Substitutions in a nanobody against a formyl transferase domain protein

The target is the formyl transferase N-terminal domain-containing protein of Rhizobium sp. Root149: MPDHIREQARYCIGYHPSLLPLHPGKIAVAEAIAAGDRVTGGTVYHLTDAMDGGPIAFQDWCFIGKGETPADLWRRALGPMGLELLLKTVDHLAAYGFIPAEEQERV

The starting nanobody, numbered sequentially, is: EVQLVESGGGLVQPGGSLRLSCTASGMISDIIMIGWYRQAPGNQRELAATILVDGDIYYADSVKGRFTISRDKNTVYLQMNSLKPEDTAVYYCHLLEQRLYRVIKNYWGQGTQVTVSS

In silico complex, binder last:
């Protein structure tokens, strides 16, 4: 069954350490802290030509600690969150045969 | 879909007061936070005051003691006292909602201008 191998949906997914569409780009963690945000999070999303703009698969959120640096926030929360969300994405694909896609809100 | 409608902005003298209100309509699931951001010209939008999911209230240092945030059902208020020229900004109502444990939705009001003349 080469053709009984399920028609492969080619998924290109990424992880971005913000609650997309908020804070796209390289300094997302620092931008959230500089804005004074008390909540941030991470987004697994479908890669498209739009930087950090593709449909959202899974997100989660966390509190930003008082005085926390971008490096500490990444190590404590956003890095581990990315791993957990990517595993969730793979598990969803295995269980249901697709990765969810929700178009991002305009910002 | 949640919609946020703000009102209460305007022009005031330094030392004056304004009360902003924001009413959320639509189907609202789990609110992570609801409050107010502000953006002065040329600056990044910044959080001024918010009510968090755990019940805690946060104020930016620049407004603490002068601003009071409160909530009544689907309406959130920002009482702004002792206003200063540096409070001049567009104030945006903001709601962060968790839906179905999968996506986090940001909702923004249209913005209401607060101008403190000096």
């Amino acid at each position: 069954m080469p053709d009984h191998i399920r028609e492969q949906a080619r998924y290109c997914i990424g992880y971005h350490p913000s609650l997309l569409p908020l804070h796209p780009g390289k300094i997302a963690v620092a931008e959230a802290i500089a804005a004074g945000d008390r909540v941030t999070g991470g987004t697994v999303y479908h890669l498209t030509d739009a930087m950090d703009g593709g449909p959202i698969a899974f997100q989660d959120w966390c509190f930003i600690g008082k005085g926390e640096t971008p490096a500490d926030l990444w190590r404590r929360a956003l890095g581990p969150m990315g791993l957990e969300l990517l595993l969730k994405t793979v598990d969803h694909l295995a269980a249901y045969g697709f990765i969810p896609a929700e178009e991002q809100e305009r910002v | 879909e949640v919609q946020l409608v703000e009102s209460g902005g305007g022009l005031v003298q330094p030392g004056g007061s304004l009360r902003l209100s924001c009413t959320a309509s639509g189907m609202i699931s789990d609110i992570i936070m609801i409050g107010w951001y502000r953006q002065a010209p040329g600056n990044q939008r910044e959080l001024a005051a918010t009510i968090l999911v755990d019940g805690d209230i946060y104020y930016a240092d620049s407004v603490k003691g002068r601003f009071t945030i409160s909530r009544d059902k689907n309406t959130v208020y920002l009482q702004m006292n002792s206003l200063k020229p540096e409070d001049t900004a567009v104030y945006y109502c903001h709601l962060l909602e968790q839906r179905l444990y999968r996506v986090i939705k940001n909702y923004w009001g249209q913005g209401t201008q607060v101008t403190v003349s000096s």

Every structure and every reported effect comes from a computer prediction, not a measurement.

1. The starting nanobody is the first template. Its CDR1 residue I32 rests against target V39 and W61. What does I32->Y do? Result: Computed binding goes down sharply. The variant has no reliable pose, so its contacts are unknown, but the ring may be too bulky here.

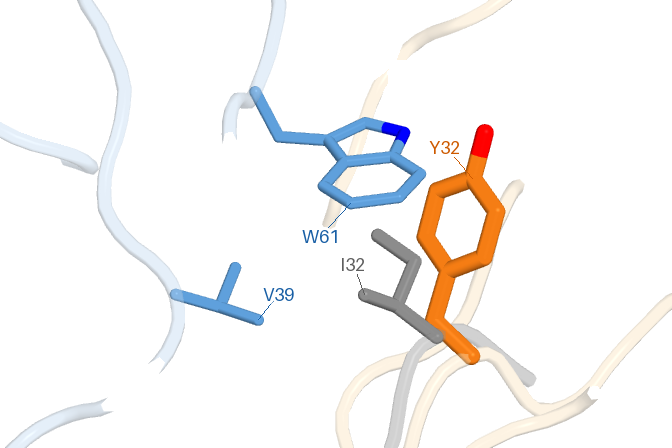
I32->Y overlaid on the template's pose near target V39 and W61, with the old side chain gray, the new one orange and target residues blue. These views use one predicted model apiece and draw its polar contacts as dashes; only those that persist from model to model count as bonds in the text.

2. In the binder, L52 (CDR2) touches target R38 and F63, I104 (CDR3) touches target L19, Q59 and W61, and K105 (CDR3) pairs with target E102. How do L52->W, I104->N and K105->R fare together? Result: The variant is predicted to bind far worse and cannot be placed with confidence. Crowding at 52 or lost hydrophobic contact at 104 could be responsible.

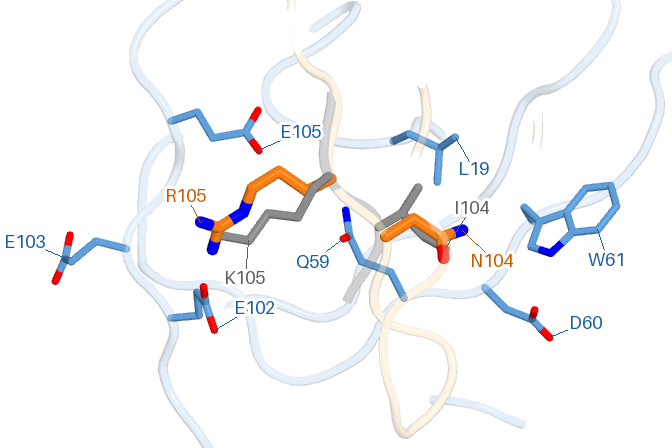
I104->N and K105->R overlaid on the template's pose near target L19, Q59, W61 and E102.

3. Binder R102, in CDR3, hydrogen-bonds to the backbone of target I56, A57 and Q59, lies against F58 and P100, and forms a salt bridge with E102. What follows from R102->K? Result: Computed binding goes down. Lysine keeps only the F58 contact and the backbone-to-backbone bond with Q59. Charge alone seems insufficient, probably because arginine's branched tip can engage several partners at once.

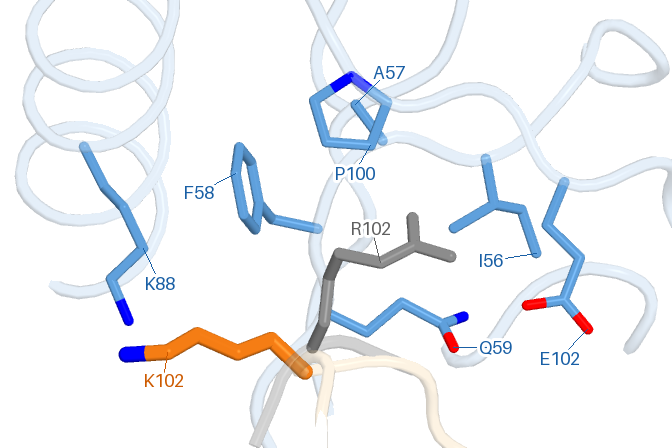
R102->K with target I56, A57, F58, Q59 and E102.

4. Binder Y58, in CDR2, leans on target R38. What is the effect of Y58->S? Result: Computed binding goes up greatly, and this variant becomes the template. Serine still touches R38 and adds a hydrogen bond to it, while binder I104 gains contact with target D60. A small polar group probably fits beside this arginine more easily than a ring.

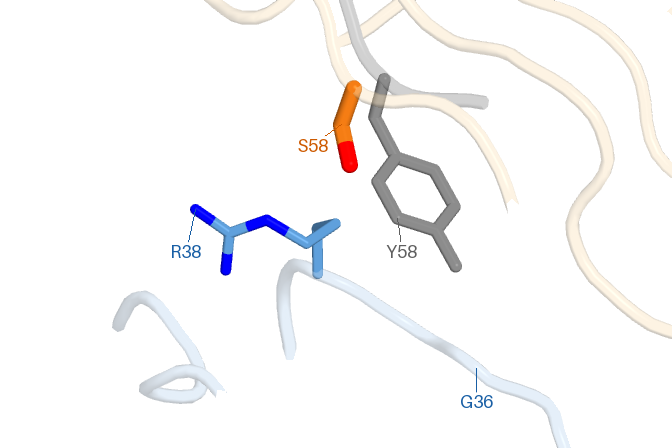
Y58->S with target G36 and R38.

5. Binder S58 bonds to target R38, and binder R102 reaches target I56, A57 and E102. What happens with S58->E and R102->F? Result: The pair is predicted to bind much worse. Glutamate forms a salt bridge with R38, but phenylalanine retains only the F58 and Q59 contacts. Losing the arginine's network may outweigh the new bridge, though neither substitution is tested alone.

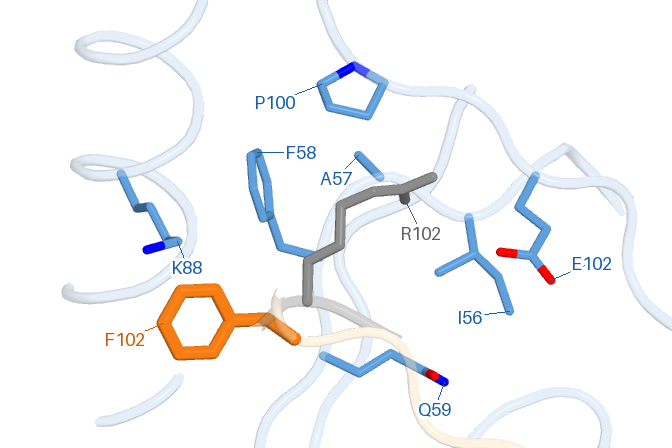
R102->F with target I56, A57, F58, Q59 and E102.

6. In CDR3, R102 holds its polar network, I104 lies against target L19 and Q59 through W61, and K105 pairs with target E102. What do R102->W, I104->Q and K105->H do? Result: There is a large drop in computed binding. Glutamine preserves the contacts at 104, but both salt bridges to target E102 vanish, with histidine offering only a hydrogen bond. This acidic patch probably favors positive partners.

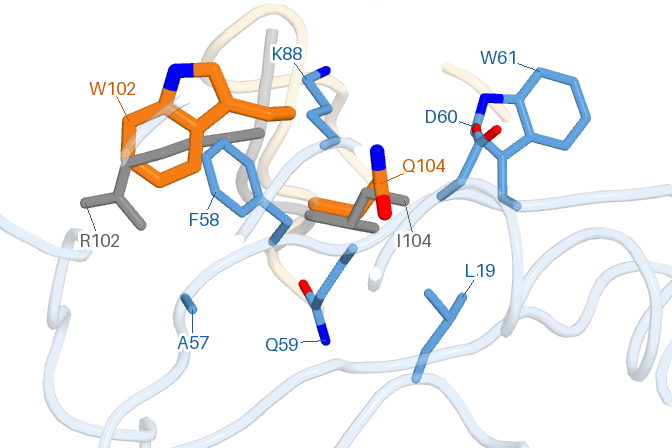
R102->W and I104->Q with target L19, F58, Q59 and W61.

7. Binder N106, in CDR3, touches target L22 and makes a backbone hydrogen bond with target E105. How does N106->D fare alongside R102->T, at the arginine that pairs with target E102? Result: Computed binding goes down steeply. Threonine loses the I56, A57, P100 and E102 contacts, and aspartate keeps only L22. Removing a positive charge and adding a negative one likely suits the nearby glutamates poorly.

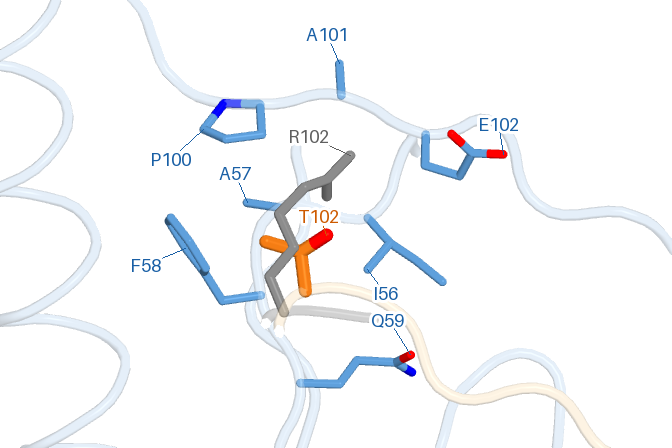
R102->T with target I56, A57, F58, Q59 and E102.

8. Binder L52 sits against target R38 and F63, while R102 bonds to target I56, A57 and E102. What comes of L52->I with R102->K? Result: This variant is predicted to bind worse. Isoleucine keeps both contacts, whereas lysine loses those bonds and approaches the like-charged target K88. Given trial 3, the lysine is the likelier cause.

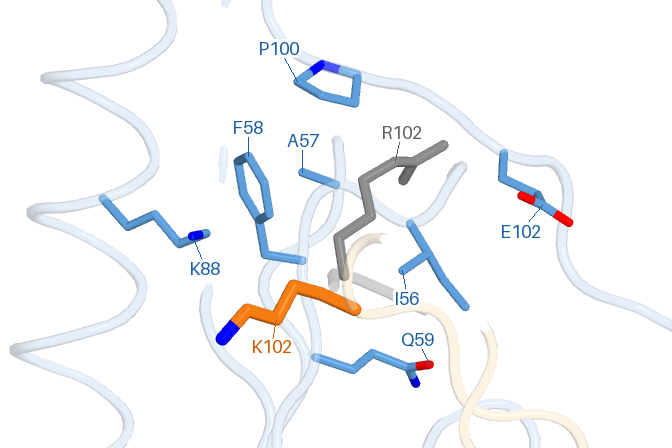
R102->K with target A57, F58, K88 and E102.

9. Binder M33, in CDR1, contacts target V39, and R102 spans target I56 to E102. What about M33->F with R102->H? Result: Computed binding goes down. F33 only grazes V39, H102 keeps just F58 and Q59, and binder L96 parts from target L19. Looser hydrophobic packing and lost polar bonds may both contribute.

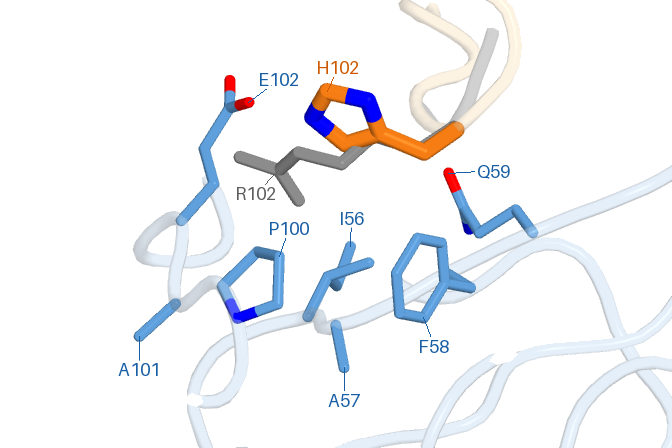
R102->H with target I56, A57, F58, Q59 and E102.

10. Binder K105 forms a salt bridge with target E102 and touches target E105. What does K105->R do alone? Result: Computed binding is essentially unchanged, and the template stays. Arginine bridges both glutamates and bonds to the backbone of target E103, yet these extra contacts bring no clear gain. Either positive residue appears to serve.

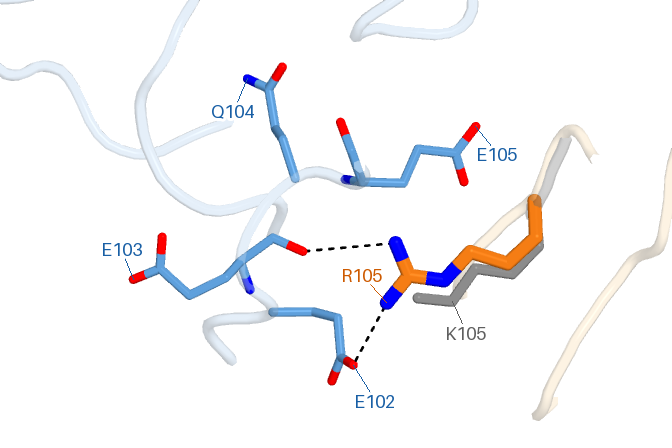
K105->R with target E102, E103 and E105.

11. Binder S58 hydrogen-bonds to target R38. How does S58->R compare? Result: It is predicted to bind far worse. The hydrogen bond disappears and two positive side chains now lie close together, so repulsion and bulk are plausible causes.

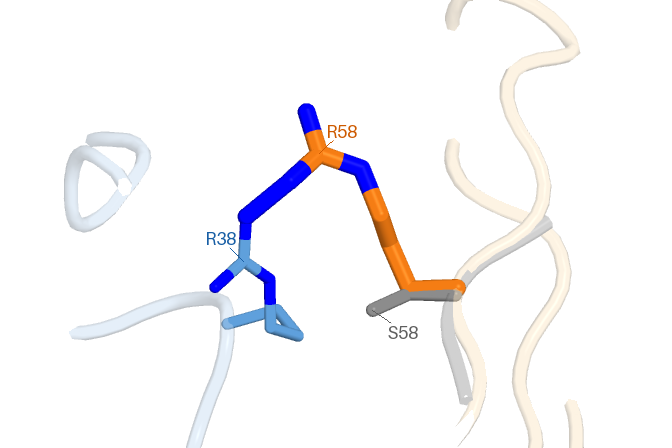
S58->R with target R38.

12. Binder I32 touches target V39 and W61, L100 in CDR3 has no lasting target contact, and K105 pairs with target E102. What follows from I32->L, L100->N and K105->R? Result: Computed binding goes up, and all three enter the template. L32 touches only W61, N100 makes no steady contact, and R105 bridges target E102 and E105. Binder N106 gains a bond to target E105, and binder W108 meets target L22. Since K105->R alone is neutral, the other substitutions probably matter, but neither is isolated.

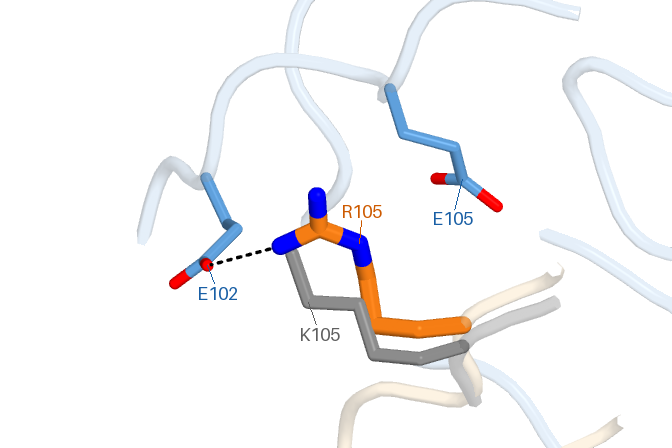
K105->R with target E102 and E105.

13. Binder L32 now touches target W61, S58 touches target R38, and Y101 in CDR3 touches target F58. What do L32->I, S58->V and Y101->F do? Result: Computed binding goes down a long way. I32 regains V39, V58 still meets R38, and F101 trades F58 for a backbone bond with target K88. Binder N106 also loses its bonds to target E105. These shifts single out no one cause.

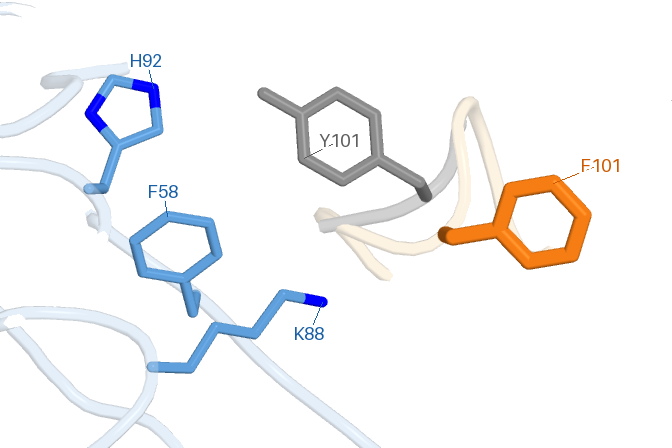
Y101->F with target F58, K88 and H92.

14. Binder D54, in CDR2, brushes target F63, I104 lies against target L19 and Q59 through W61, and R105 bridges target E102 and E105. How do D54->Y, I104->W and R105->Y fare? Result: The variant is predicted to bind much worse, and in a different pose. W104 meets target I13, G14, V44 and L86, Y105 skims target I5, Q8 and A9, and Y54 has no steady partner. The original site may not accommodate this added bulk and lost charge.

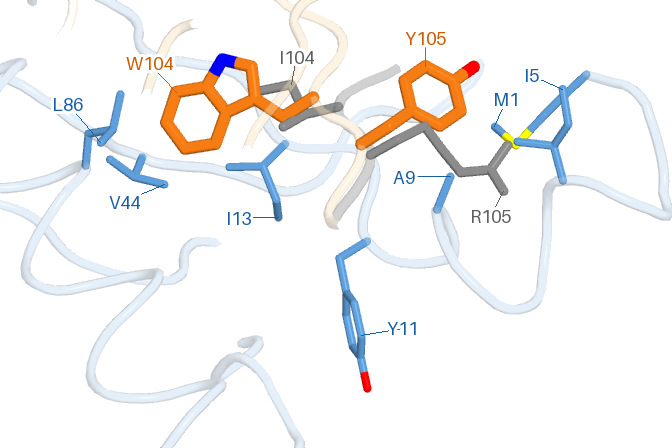
I104->W and R105->Y, with the template overlaid on the variant's pose, near target I5, A9, I13, V44 and L86.

15. Binder S58 contacts target R38, R102 holds its network around target F58, and N106 meets target L22 and E105. What happens with S58->Y, R102->W and N106->Y? Result: Computed binding goes down heavily, and no dependable pose emerges. Reversing trial 4 and removing the arginine are both likely costs, while the part played by Y106 is unknown.

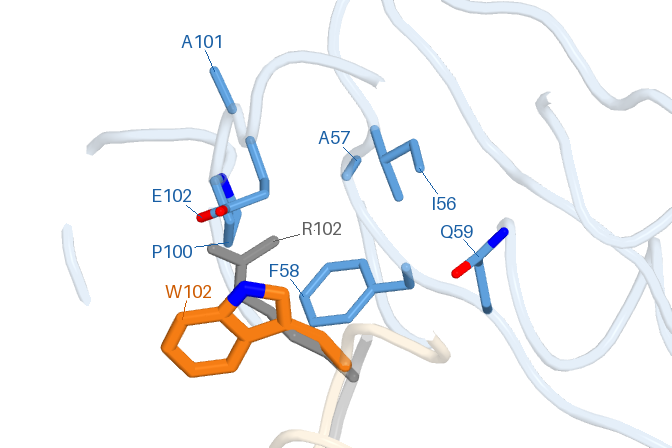
R102->W with target I56, A57, F58, Q59 and E102.

16. Binder L96, in CDR3, rests on target L19 and V39, and R102 bonds to target I56, A57, Q59 and E102. What comes of L96->S and R102->G? Result: The pair is predicted to bind worse. Serine has no steady contact, and glycine scarcely reaches target Q59 and D60. Binder Y101 takes over the Q59 backbone bond, while I104 stops packing against Q59 through W61. The loop seems to shift without its two supports.

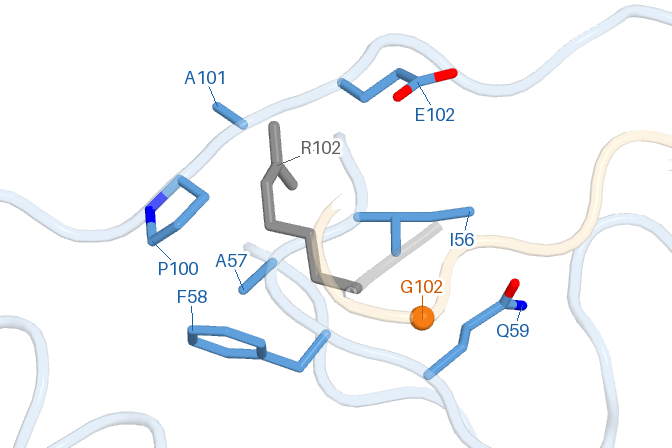
R102->G with target I56, A57, F58, Q59 and E102.

17. Binder L96 touches target L19 and V39, while N106 touches target L22 and bonds to target E105. What do L96->I and N106->A do? Result: Computed binding goes up, and both enter the template. Isoleucine keeps both hydrophobic contacts, and alanine keeps L22 but drops the E105 bonds. Binder H94 gains contact with L22, and binder Q44 bonds to the backbone of target A34. Closer nonpolar packing may explain the gain, though neither substitution can be credited alone.

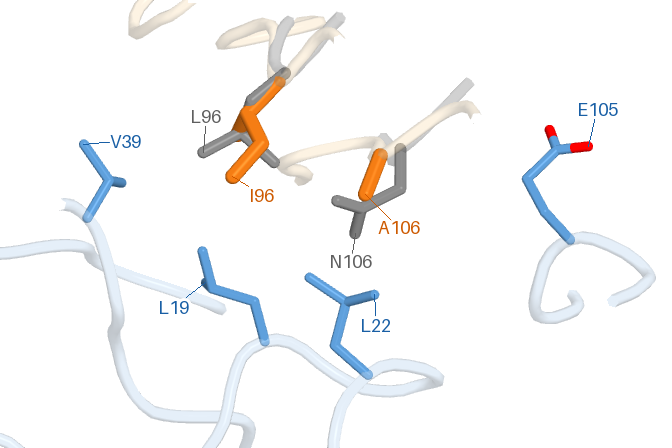
L96->I and N106->A with target L19, L22, V39 and E105.

The best design carries I32->L, Y58->S, L96->I, L100->N, K105->R and N106->A. It has a confidently modelled interface and is predicted to bind far better than the starting nanobody.

Its sequence is: EVQLVESGGGLVQPGGSLRLSCTASGMISDILMIGWYRQAPGNQRELAATILVDGDISYADSVKGRFTISRDKNTVYLQMNSLKPEDTAVYYCHLIEQRNYRVIRAYWGQGTQVTVSS

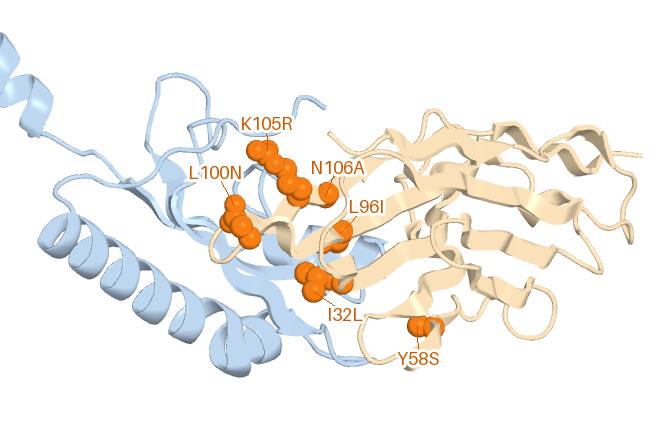
The final complex, with the target pale blue, the binder pale orange and side chains that differ from the start as orange spheres.

The predictions favor arginine at binder position 102, where it joins the target's I56 and A57 backbone, F58, P100 and E102. Every variant lacking it fares worse, although only lysine is tested alone. At binder 58, they favor a small polar serine beside target R38, rather than tyrosine or arginine. At binder 105, either lysine or arginine suits target E102 and E105.

Around these polar anchors, the favored binder residues are aliphatic: L32 against target W61, I96 against L19 and V39, I104 against L19 and W61, and a small A106 against L22. Support for these comes mostly from combined substitutions. Binder framework residues Y37, Q44 and L47 also hold target A34 through D37, but are never varied.

The predictions argue against tyrosine at binder 32, positive charge beside target R38 and, less certainly, large rings or added negative charge at binder 104 through 106. Extra contacts alone do not ensure better predicted binding.